Mutations in a minibinder against bacterial acyl carrier protein

Target, bacterial acyl carrier protein: MALDEKTLQEKVKDIIVDKLGVAADKVKEEAHFIEDLGADSLDTVELVMAFEEEFGVEIPDEDAQQITTVKAAVEYLKQKLAESEG

Starting minibinder: SLRARQLAGALFAINRIVQYLAKQFAKAKRERSPASVFRALVNDNELLYGRIENTLARFSDGPEESKRQLREWKVIAAEHKAEAEAEVAAQ

Co-folded model of the target and the binder:
């Protein structure tokens, strides 16, 4: 399944809104999950797990540590999905 | 029902977080990580404990089996917090 970046961004946004309980207008590209969106450290673990489930990817712990902003999540998933489509 | 799915989701996430933190503790021990890493694990297990308590409160009318599992995970989080505290104290 080919996902364009707009669709990917929308899905990522929806997950963040759902898991963090924040208003959608707060989920800006540069927003930091912990510093800007009120996440605690376990919320970020749960976000990563939700991304794995939604997009059918595996995110190693080393990579998950880099997923700290909305933009970082979108960029990581975009690259990961492009790799799996081979 | 919606509540049954919400509880199932919470159980799934808590189980995954319990496993994740146990893995991170084992890694920190293996790598002889500094006290700051173990202190983060103390804080994370405390956060996990609180989430389990909130879930028990939110789903107090839920199946007894689910509540028993949550109580068991609460004990585990407290034990893992204590283990991480011991590692902090050892440094």
């Amino acid at each position: 399944m080919a996902l364009d970046e707009k669709t990917l961004q929308e899905k990522v946004k929806d997950i963040i809104v759902d898991k963090l309980g924040v208003a959608a207008d707060k989920v800006k590209e540069e927003a930091h999950f912990i510093e800007d969106l009120g996440a605690d450290s376990l919320d970020t673990v749960e976000l990563v797990m939700a991304f794995e489930e939604e997009f059918g990817v595996e995110i190693p712990d080393e990579d998950a540590q880099q997923i700290t902003t909305v933009k970082a999540a979108v960029e990581y998933l975009k690259q990961k999905l492009a790799e799996s489509e081979g | 029902s919606l509540r049954a799915r919400q509880l199932a989701g919470a159980l799934f996430a808590i189980n995954r977080i319990v496993q994740y933190l146990a893995k991170q503790f084992a890694k920190a021990k293996r790598e002889r990580s500094p006290a700051s890493v173990f202190r983060a694990l103390v804080n994370d297990n405390e956060l996990l404990y609180g989430r389990i308590e909130n879930t028990l409160a939110r789903f107090s009318d839920g199946p007894e089996e689910s509540k028993r599992q949550l109580r068991e995970w609460k004990v585990i989080a407290a034990e893992h917090k204590a283990e991480a505290e011991a590692e902090v104290a050892a440094q």

Every structure and outcome here is a computed prediction, with nothing measured in a laboratory.

Mutant 1. In the starting binder, R16 on helix 1 lies against target M49 and forms a salt bridge with target E52. Is R to Y at position 16 likely to strengthen binding? Prediction: Yes, likely, and this mutant becomes the current lead. Y16 hydrogen-bonds to E52 and covers target V45 as well as M49, while binder F12 also gains contact with M49. The ring probably suits this hydrophobic patch, with its hydroxyl preserving a polar link.

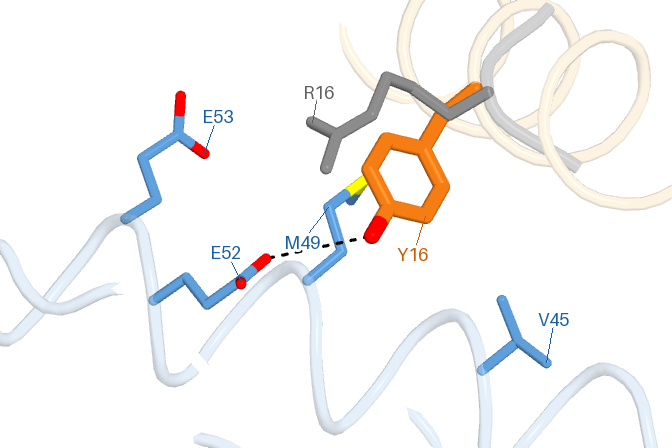
R to Y at position 16 near target V45, M49, E52 and E53, with the old side chain gray, the new one orange and target residues blue. Here and below, any dashes link polar atoms that lie close in one sampled model; the description keeps to bonds found in a majority of the models.

Mutant 2. Binder L48, on helix 2, only grazes target L42. Does the binder bind better with L to Q at position 48? Prediction: No, far worse. No reliable bound arrangement emerges. So faint a contact hardly explains the loss, though leucine may help hold the binder's helices together.

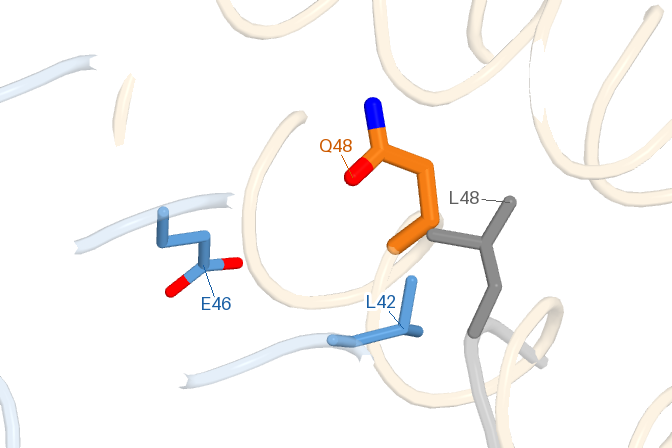
L to Q at position 48, near target L42 and E46.

Mutant 3. Binder L47, on helix 2, rests against target D40 and L42. Does L to G at position 47 improve complementarity at the interface? Prediction: No, binding worsens sharply. G47 keeps only a trace of contact with L42. Removing the side chain likely uncovers that target leucine, and glycine may also loosen the helix.

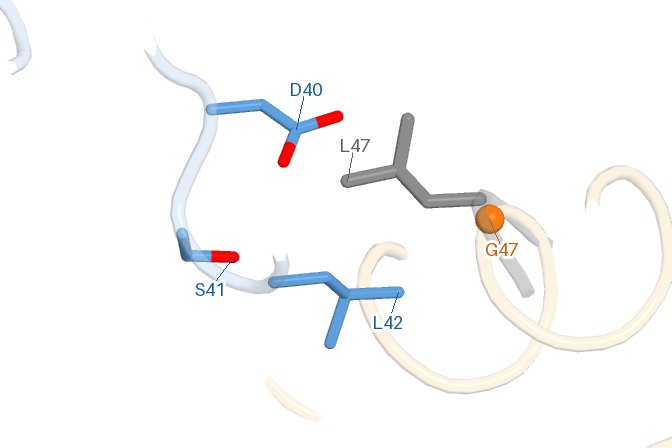
L to G at position 47, near target D40, S41 and L42.

Mutant 4. Binder F12, on helix 1, touches target M49, while binder L48 brushes target L42. Would F to V at position 12 with L to Y at position 48 make the binder better? Prediction: Probably not; it looks far worse. The binder's placement becomes uncertain. Valine may offer too little surface, or tyrosine may crowd its neighbours.

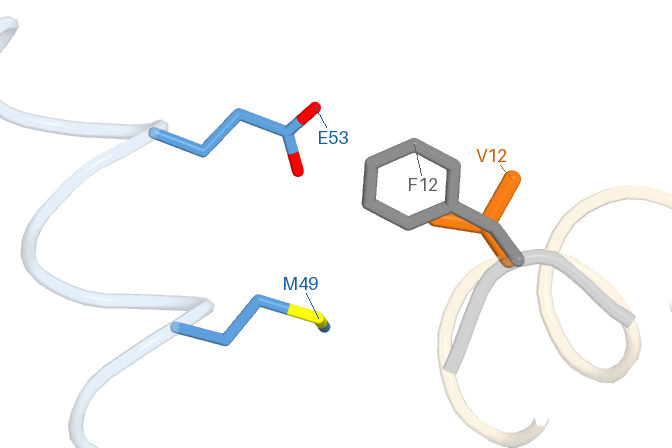
F to V at position 12, overlaid on the earlier design's pose, near target M49 and E53.

Mutant 5. Binder A13, on helix 1, sits against target E46, and binder L47 meets target D40 and L42. In which direction do A to L at position 13 and L to K at position 47 push binding? Prediction: Steeply downward. No dependable complex is modelled. Leucine may be too bulky at 13, and lysine may bring an unwelcome charge beside target L42; either could be responsible.

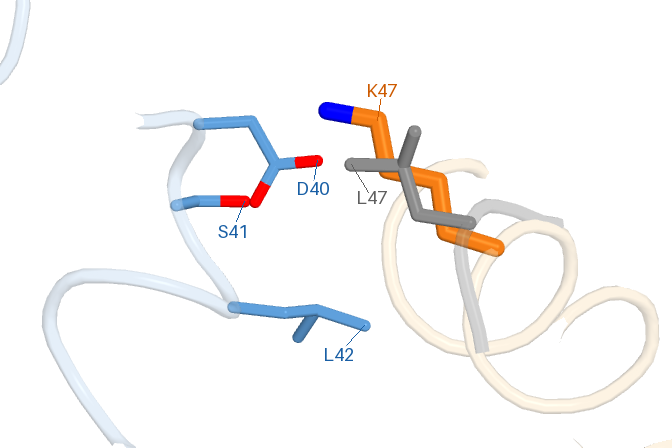
L to K at position 47, near target D40, S41 and L42.

Mutant 6. Binder Q24, on helix 1, hydrogen-bonds to target D61, while binder E83, on helix 3, has no lasting target contact. Are Q to M at position 24 and E to D at position 83 likely to strengthen binding? Prediction: No, probably neutral, so neither is kept. M24 leans on D61 without the hydrogen bond, suggesting that this bond is dispensable or that packing compensates.

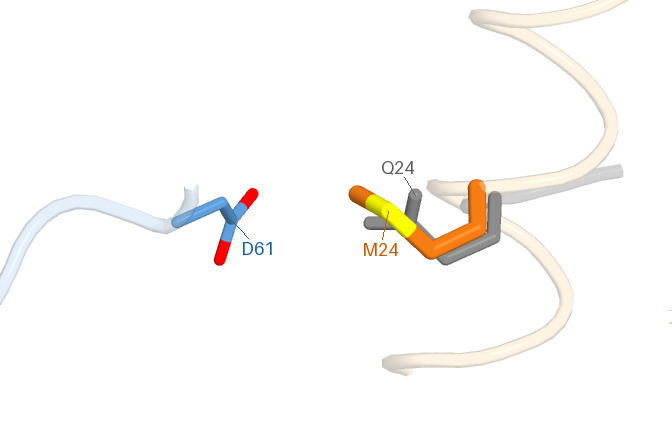
Q to M at position 24, near target D61.

Mutant 7. Binder Y20, on helix 1, covers target V45. Binder R51, on helix 2, forms salt bridges with target D40, D43 and E46 and lies along target L42. Does the binder bind better with Y to K at position 20 and R to S at position 51? Prediction: No, much worse. The binder finds no convincing placement. Serine cannot span the acidic cluster and lysine lacks a ring to cover V45, so both may contribute.

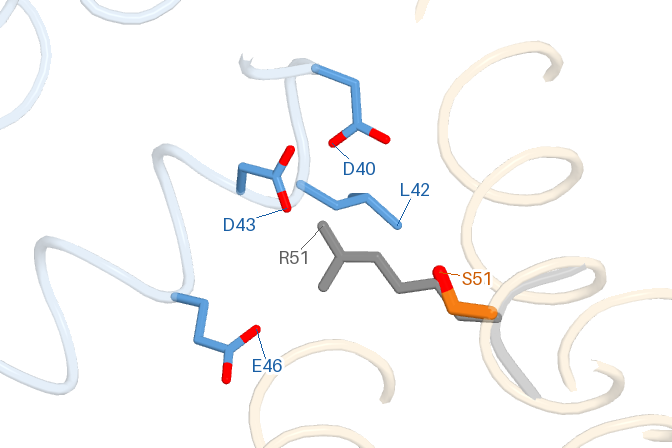
R to S at position 51, overlaid on the earlier design's pose, near target D40, L42, D43 and E46.

Mutant 8. Binder A13 touches target E46, which binder R51 engages along with target D40, L42 and D43. Do A to I at position 13 and R to K at position 51 improve complementarity? Prediction: No, binding worsens greatly. I13 touches target E46 and M49. K51 retains the other contacts but loses the bridge to E46, and binder Y16 loses its hydrogen bond to target E52. Lysine may lack arginine's spread, or isoleucine may wedge the surfaces apart.

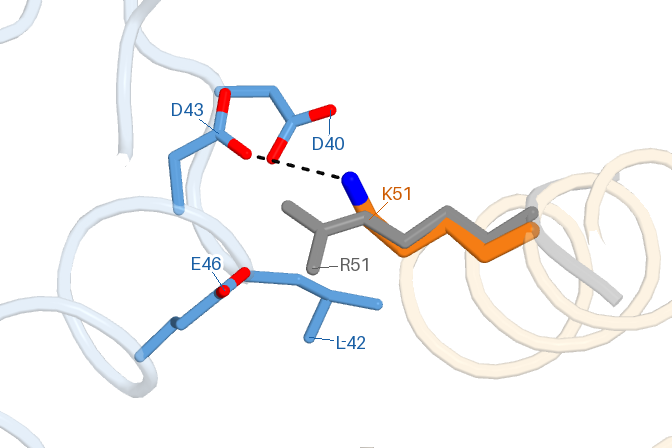
R to K at position 51, near target D40, L42, D43 and E46.

Mutant 9. Binder Y20 rests on target V45. Would Y to F at position 20 make the binder better? Prediction: Probably not; it looks unchanged, and the current lead keeps tyrosine. F20 also covers V45, which suggests that the ring matters more here than the hydroxyl.

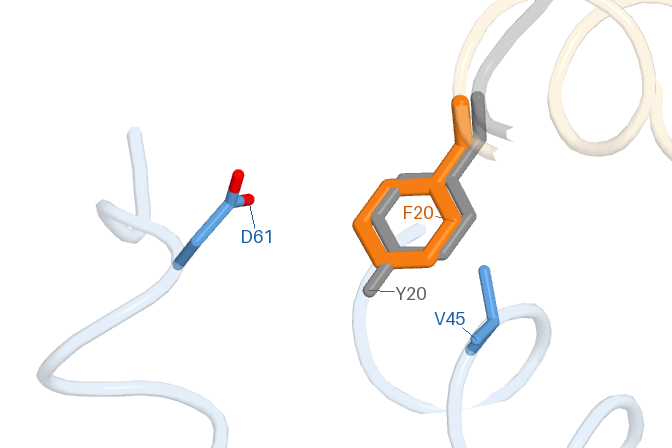
Y to F at position 20, near target V45 and D61.

Mutant 10. Neither binder F25, on helix 1, nor binder T55, on helix 2, consistently touches the target. In which direction do F to L at position 25 and T to V at position 55 push binding? Prediction: Far downward. The bound arrangement becomes unreliable. Target contacts do not explain this; the binder's own packing may be disturbed.

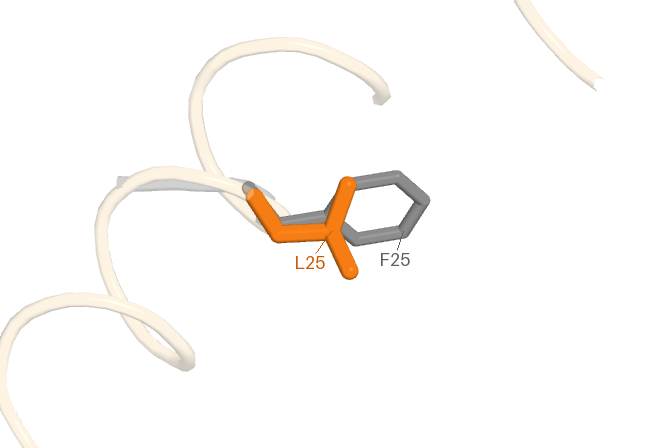
F to L at position 25, overlaid on the earlier design's pose, with no target residue close enough to draw.

Mutant 11. On helix 1, binder A13 abuts target E46 and binder K23 only skims target D61. Are A to S at position 13 and K to R at position 23 likely to strengthen binding? Prediction: Yes, likely, and both join the current lead. S13 hydrogen-bonds to E46 and touches target M49, while R23 forms a salt bridge with D61. Each gives a target carboxylate a partner, so either or both could account for the gain.

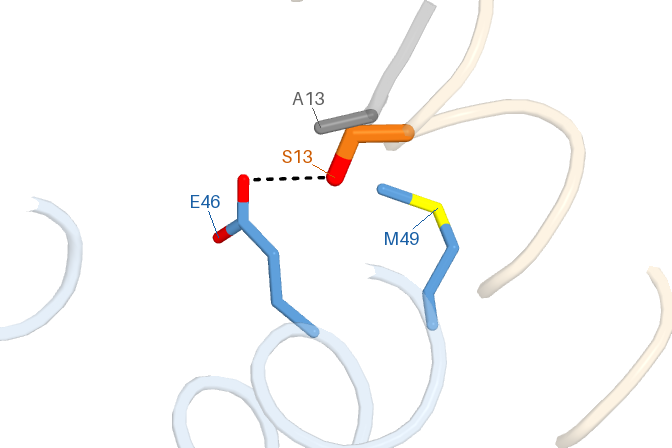
A to S at position 13, near target E46 and M49.

Mutant 12. Binder F12 lies against target M49, while binder F25 makes no regular target contact. Does the binder bind better with F to R at position 12 and F to L at position 25? Prediction: Yes, better, and both mutations are carried forward. R12 trades the M49 contact for a salt bridge with target E53, and binder S13 also leaves M49. L25 still has no target partner. The new charge pair is a plausible cause, though it is not tested alone. Leucine at 25 appears tolerable here, pointing to V55 or the combination as the trouble in mutant 10.

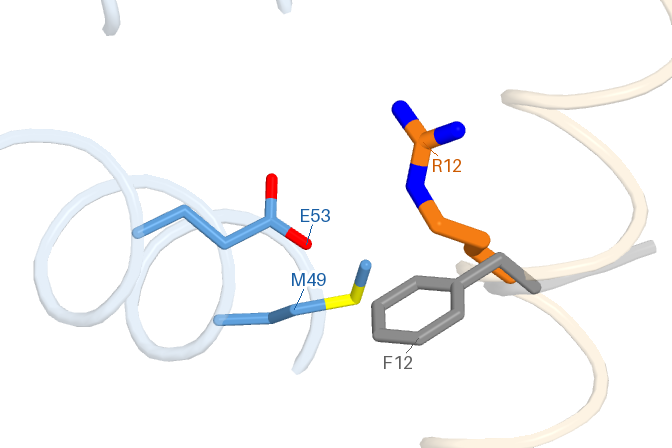
F to R at position 12, near target M49 and E53.

Mutant 13. Binder R12 pairs with target E53, while binder E87, on helix 3, has no stable target contact. Do R to Y at position 12 and E to A at position 87 improve complementarity? Prediction: No, binding is about the same, and the current lead stands. Y12 touches target M49 and hydrogen-bonds to E53, while binder S13 shifts its packing from target E46 to M49. These contacts may offset the lost salt bridge.

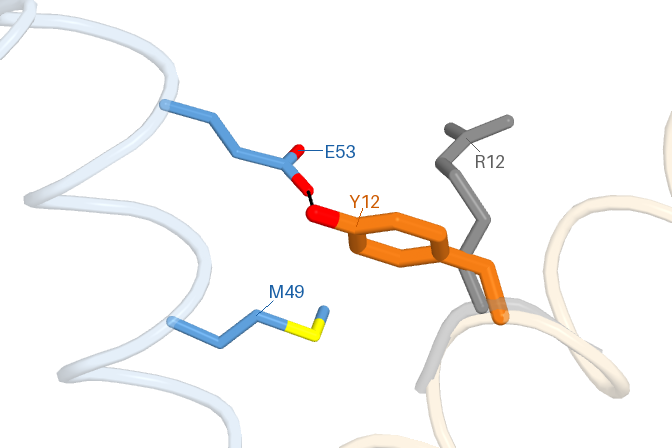
R to Y at position 12, near target M49 and E53.

Mutant 14. Binder R23 forms a salt bridge with target D61. Would R to Y at position 23 make the binder better? Prediction: Probably not; it looks far worse. Y23 scarcely reaches D61. Binder Y20 loses a contact it has acquired with D61, and binder Y16 and Q24 lose hydrogen bonds to target E52 and Q65, respectively. Losing the charge while adding a rigid ring may unseat helix 1.

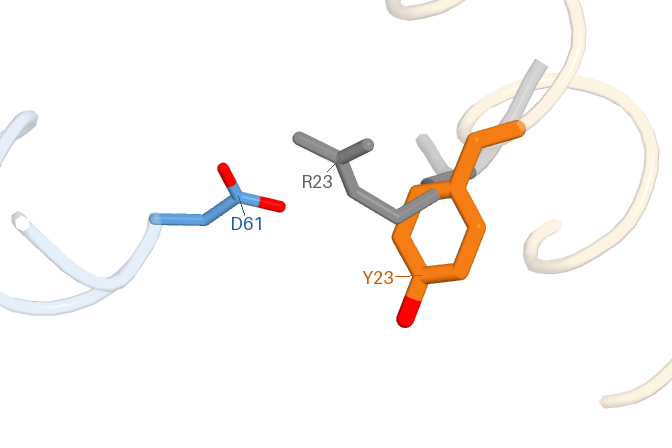
R to Y at position 23, near target D61.

Mutant 15. Binder L47 meets target D40 and L42, while binder Q91, at the chain's end, has no persistent target contact. In which direction do L to I at position 47 and Q to N at position 91 push binding? Prediction: Downward. I47 keeps L42 but loses D40, and N91 gains no partner. Isoleucine's branching near the backbone is the likelier cause, suggesting that shape matters as well as hydrophobicity.

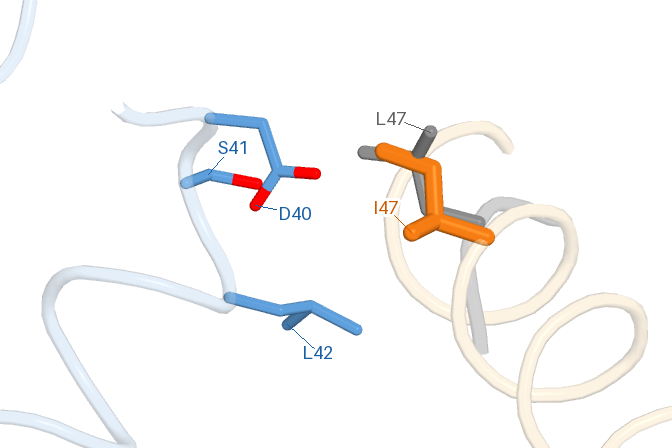
L to I at position 47, near target D40, S41 and L42.

Mutant 16. Binder Y20 touches target V45 and D61, and binder R51 bridges target D40, D43 and E46 while lying against target L42. Are Y to V at position 20 and R to E at position 51 likely to strengthen binding? Prediction: No, they probably weaken it severely. No trustworthy complex emerges. The acidic cluster likely repels glutamate, and valine may be too short to replace the ring.

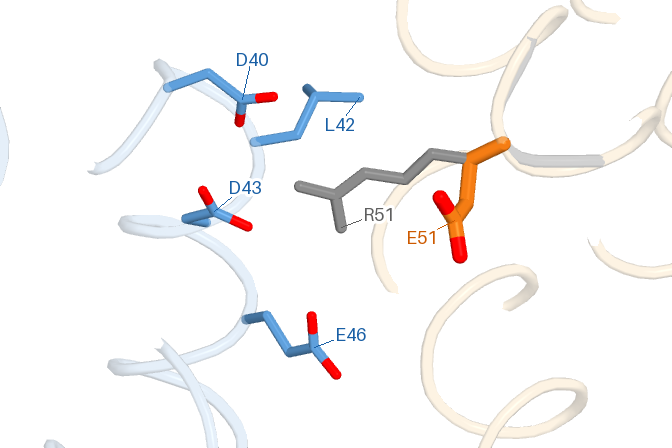
R to E at position 51, overlaid on the earlier design's pose, near target D40, L42, D43 and E46.

Mutant 17. Binder L47 rests on target D40 and L42, and binder L48 just brushes the latter. Does the binder bind better with L to Y at position 47 and L to Q at position 48? Prediction: No, far worse. The binder has no well-defined placement. Glutamine at 48 does similar damage alone in mutant 2, so this says little about tyrosine at 47.

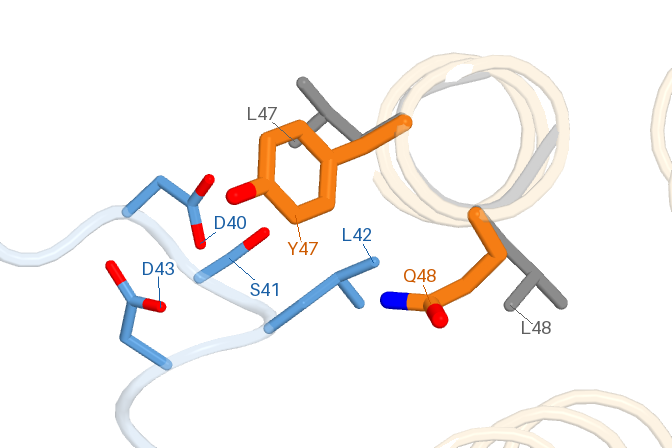
L to Y at position 47 and L to Q at position 48, overlaid on the earlier design's pose, near target D40, S41, L42 and D43.

Mutant 18. Binder Q6, on helix 1, and R58, on helix 2, make no sustained target contact. Do Q to E at position 6 and R to E at position 58 improve complementarity? Prediction: No, binding is essentially unchanged, and neither is kept. Neither glutamate engages the target, though binder D44 no longer rests against target L42. Negative charge seems tolerable at these sites outside the interface.

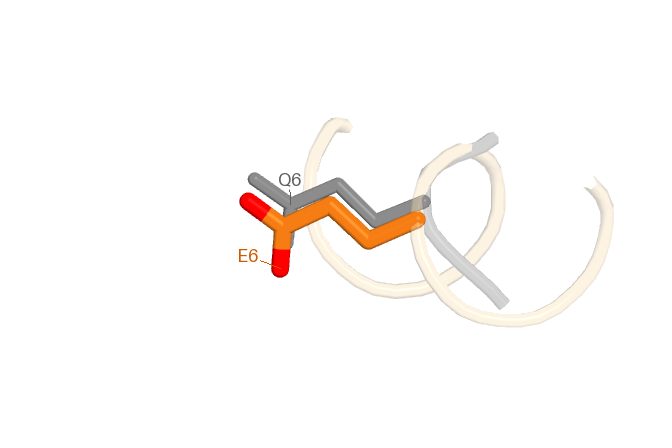
Q to E at position 6, with no target residue close enough to draw.

The best design overall is mutant 12, predicted to bind far better than the start, with a confidently modelled interface. It carries F to R at position 12, A to S at 13, R to Y at 16, K to R at 23 and F to L at 25.

Final minibinder: SLRARQLAGALRSINYIVQYLARQLAKAKRERSPASVFRALVNDNELLYGRIENTLARFSDGPEESKRQLREWKVIAAEHKAEAEAEVAAQ

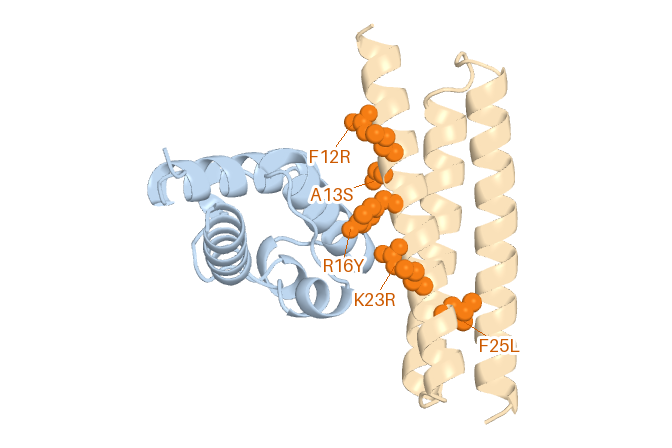
The whole final complex, with the target pale blue, the binder pale orange and side chains that differ from the start as orange spheres.

The predictions favor a binder that covers the target's hydrophobic L42, V45 and M49 while pairing with the acids around them. Binder I17, L21 and L47 gather around target L42, with leucine preferred at 47. Rings suit the neighbouring patch: tyrosine at binder position 16, which also hydrogen-bonds to target E52, and tyrosine or phenylalanine at 20.

For the acids, the predictions favor arginine at binder position 51, facing target D40, D43 and E46, and at 23, facing target D61. Arginine or tyrosine at 12 can engage target E53, and a small serine at 13 suits target E46. Binder D44 hydrogen-bonds to target S41, and binder Q24 to target D61 and Q65, though methionine at 24 appears tolerated in an earlier lead.

They disfavor glycine at binder position 47, tyrosine at 23 and glutamine at 48, even though the leucine at 48 hardly meets the target. On the less certain evidence of paired mutations, they also argue against replacing binder R51, putting bulk at 13, removing the ring at 20 or placing valine at 55.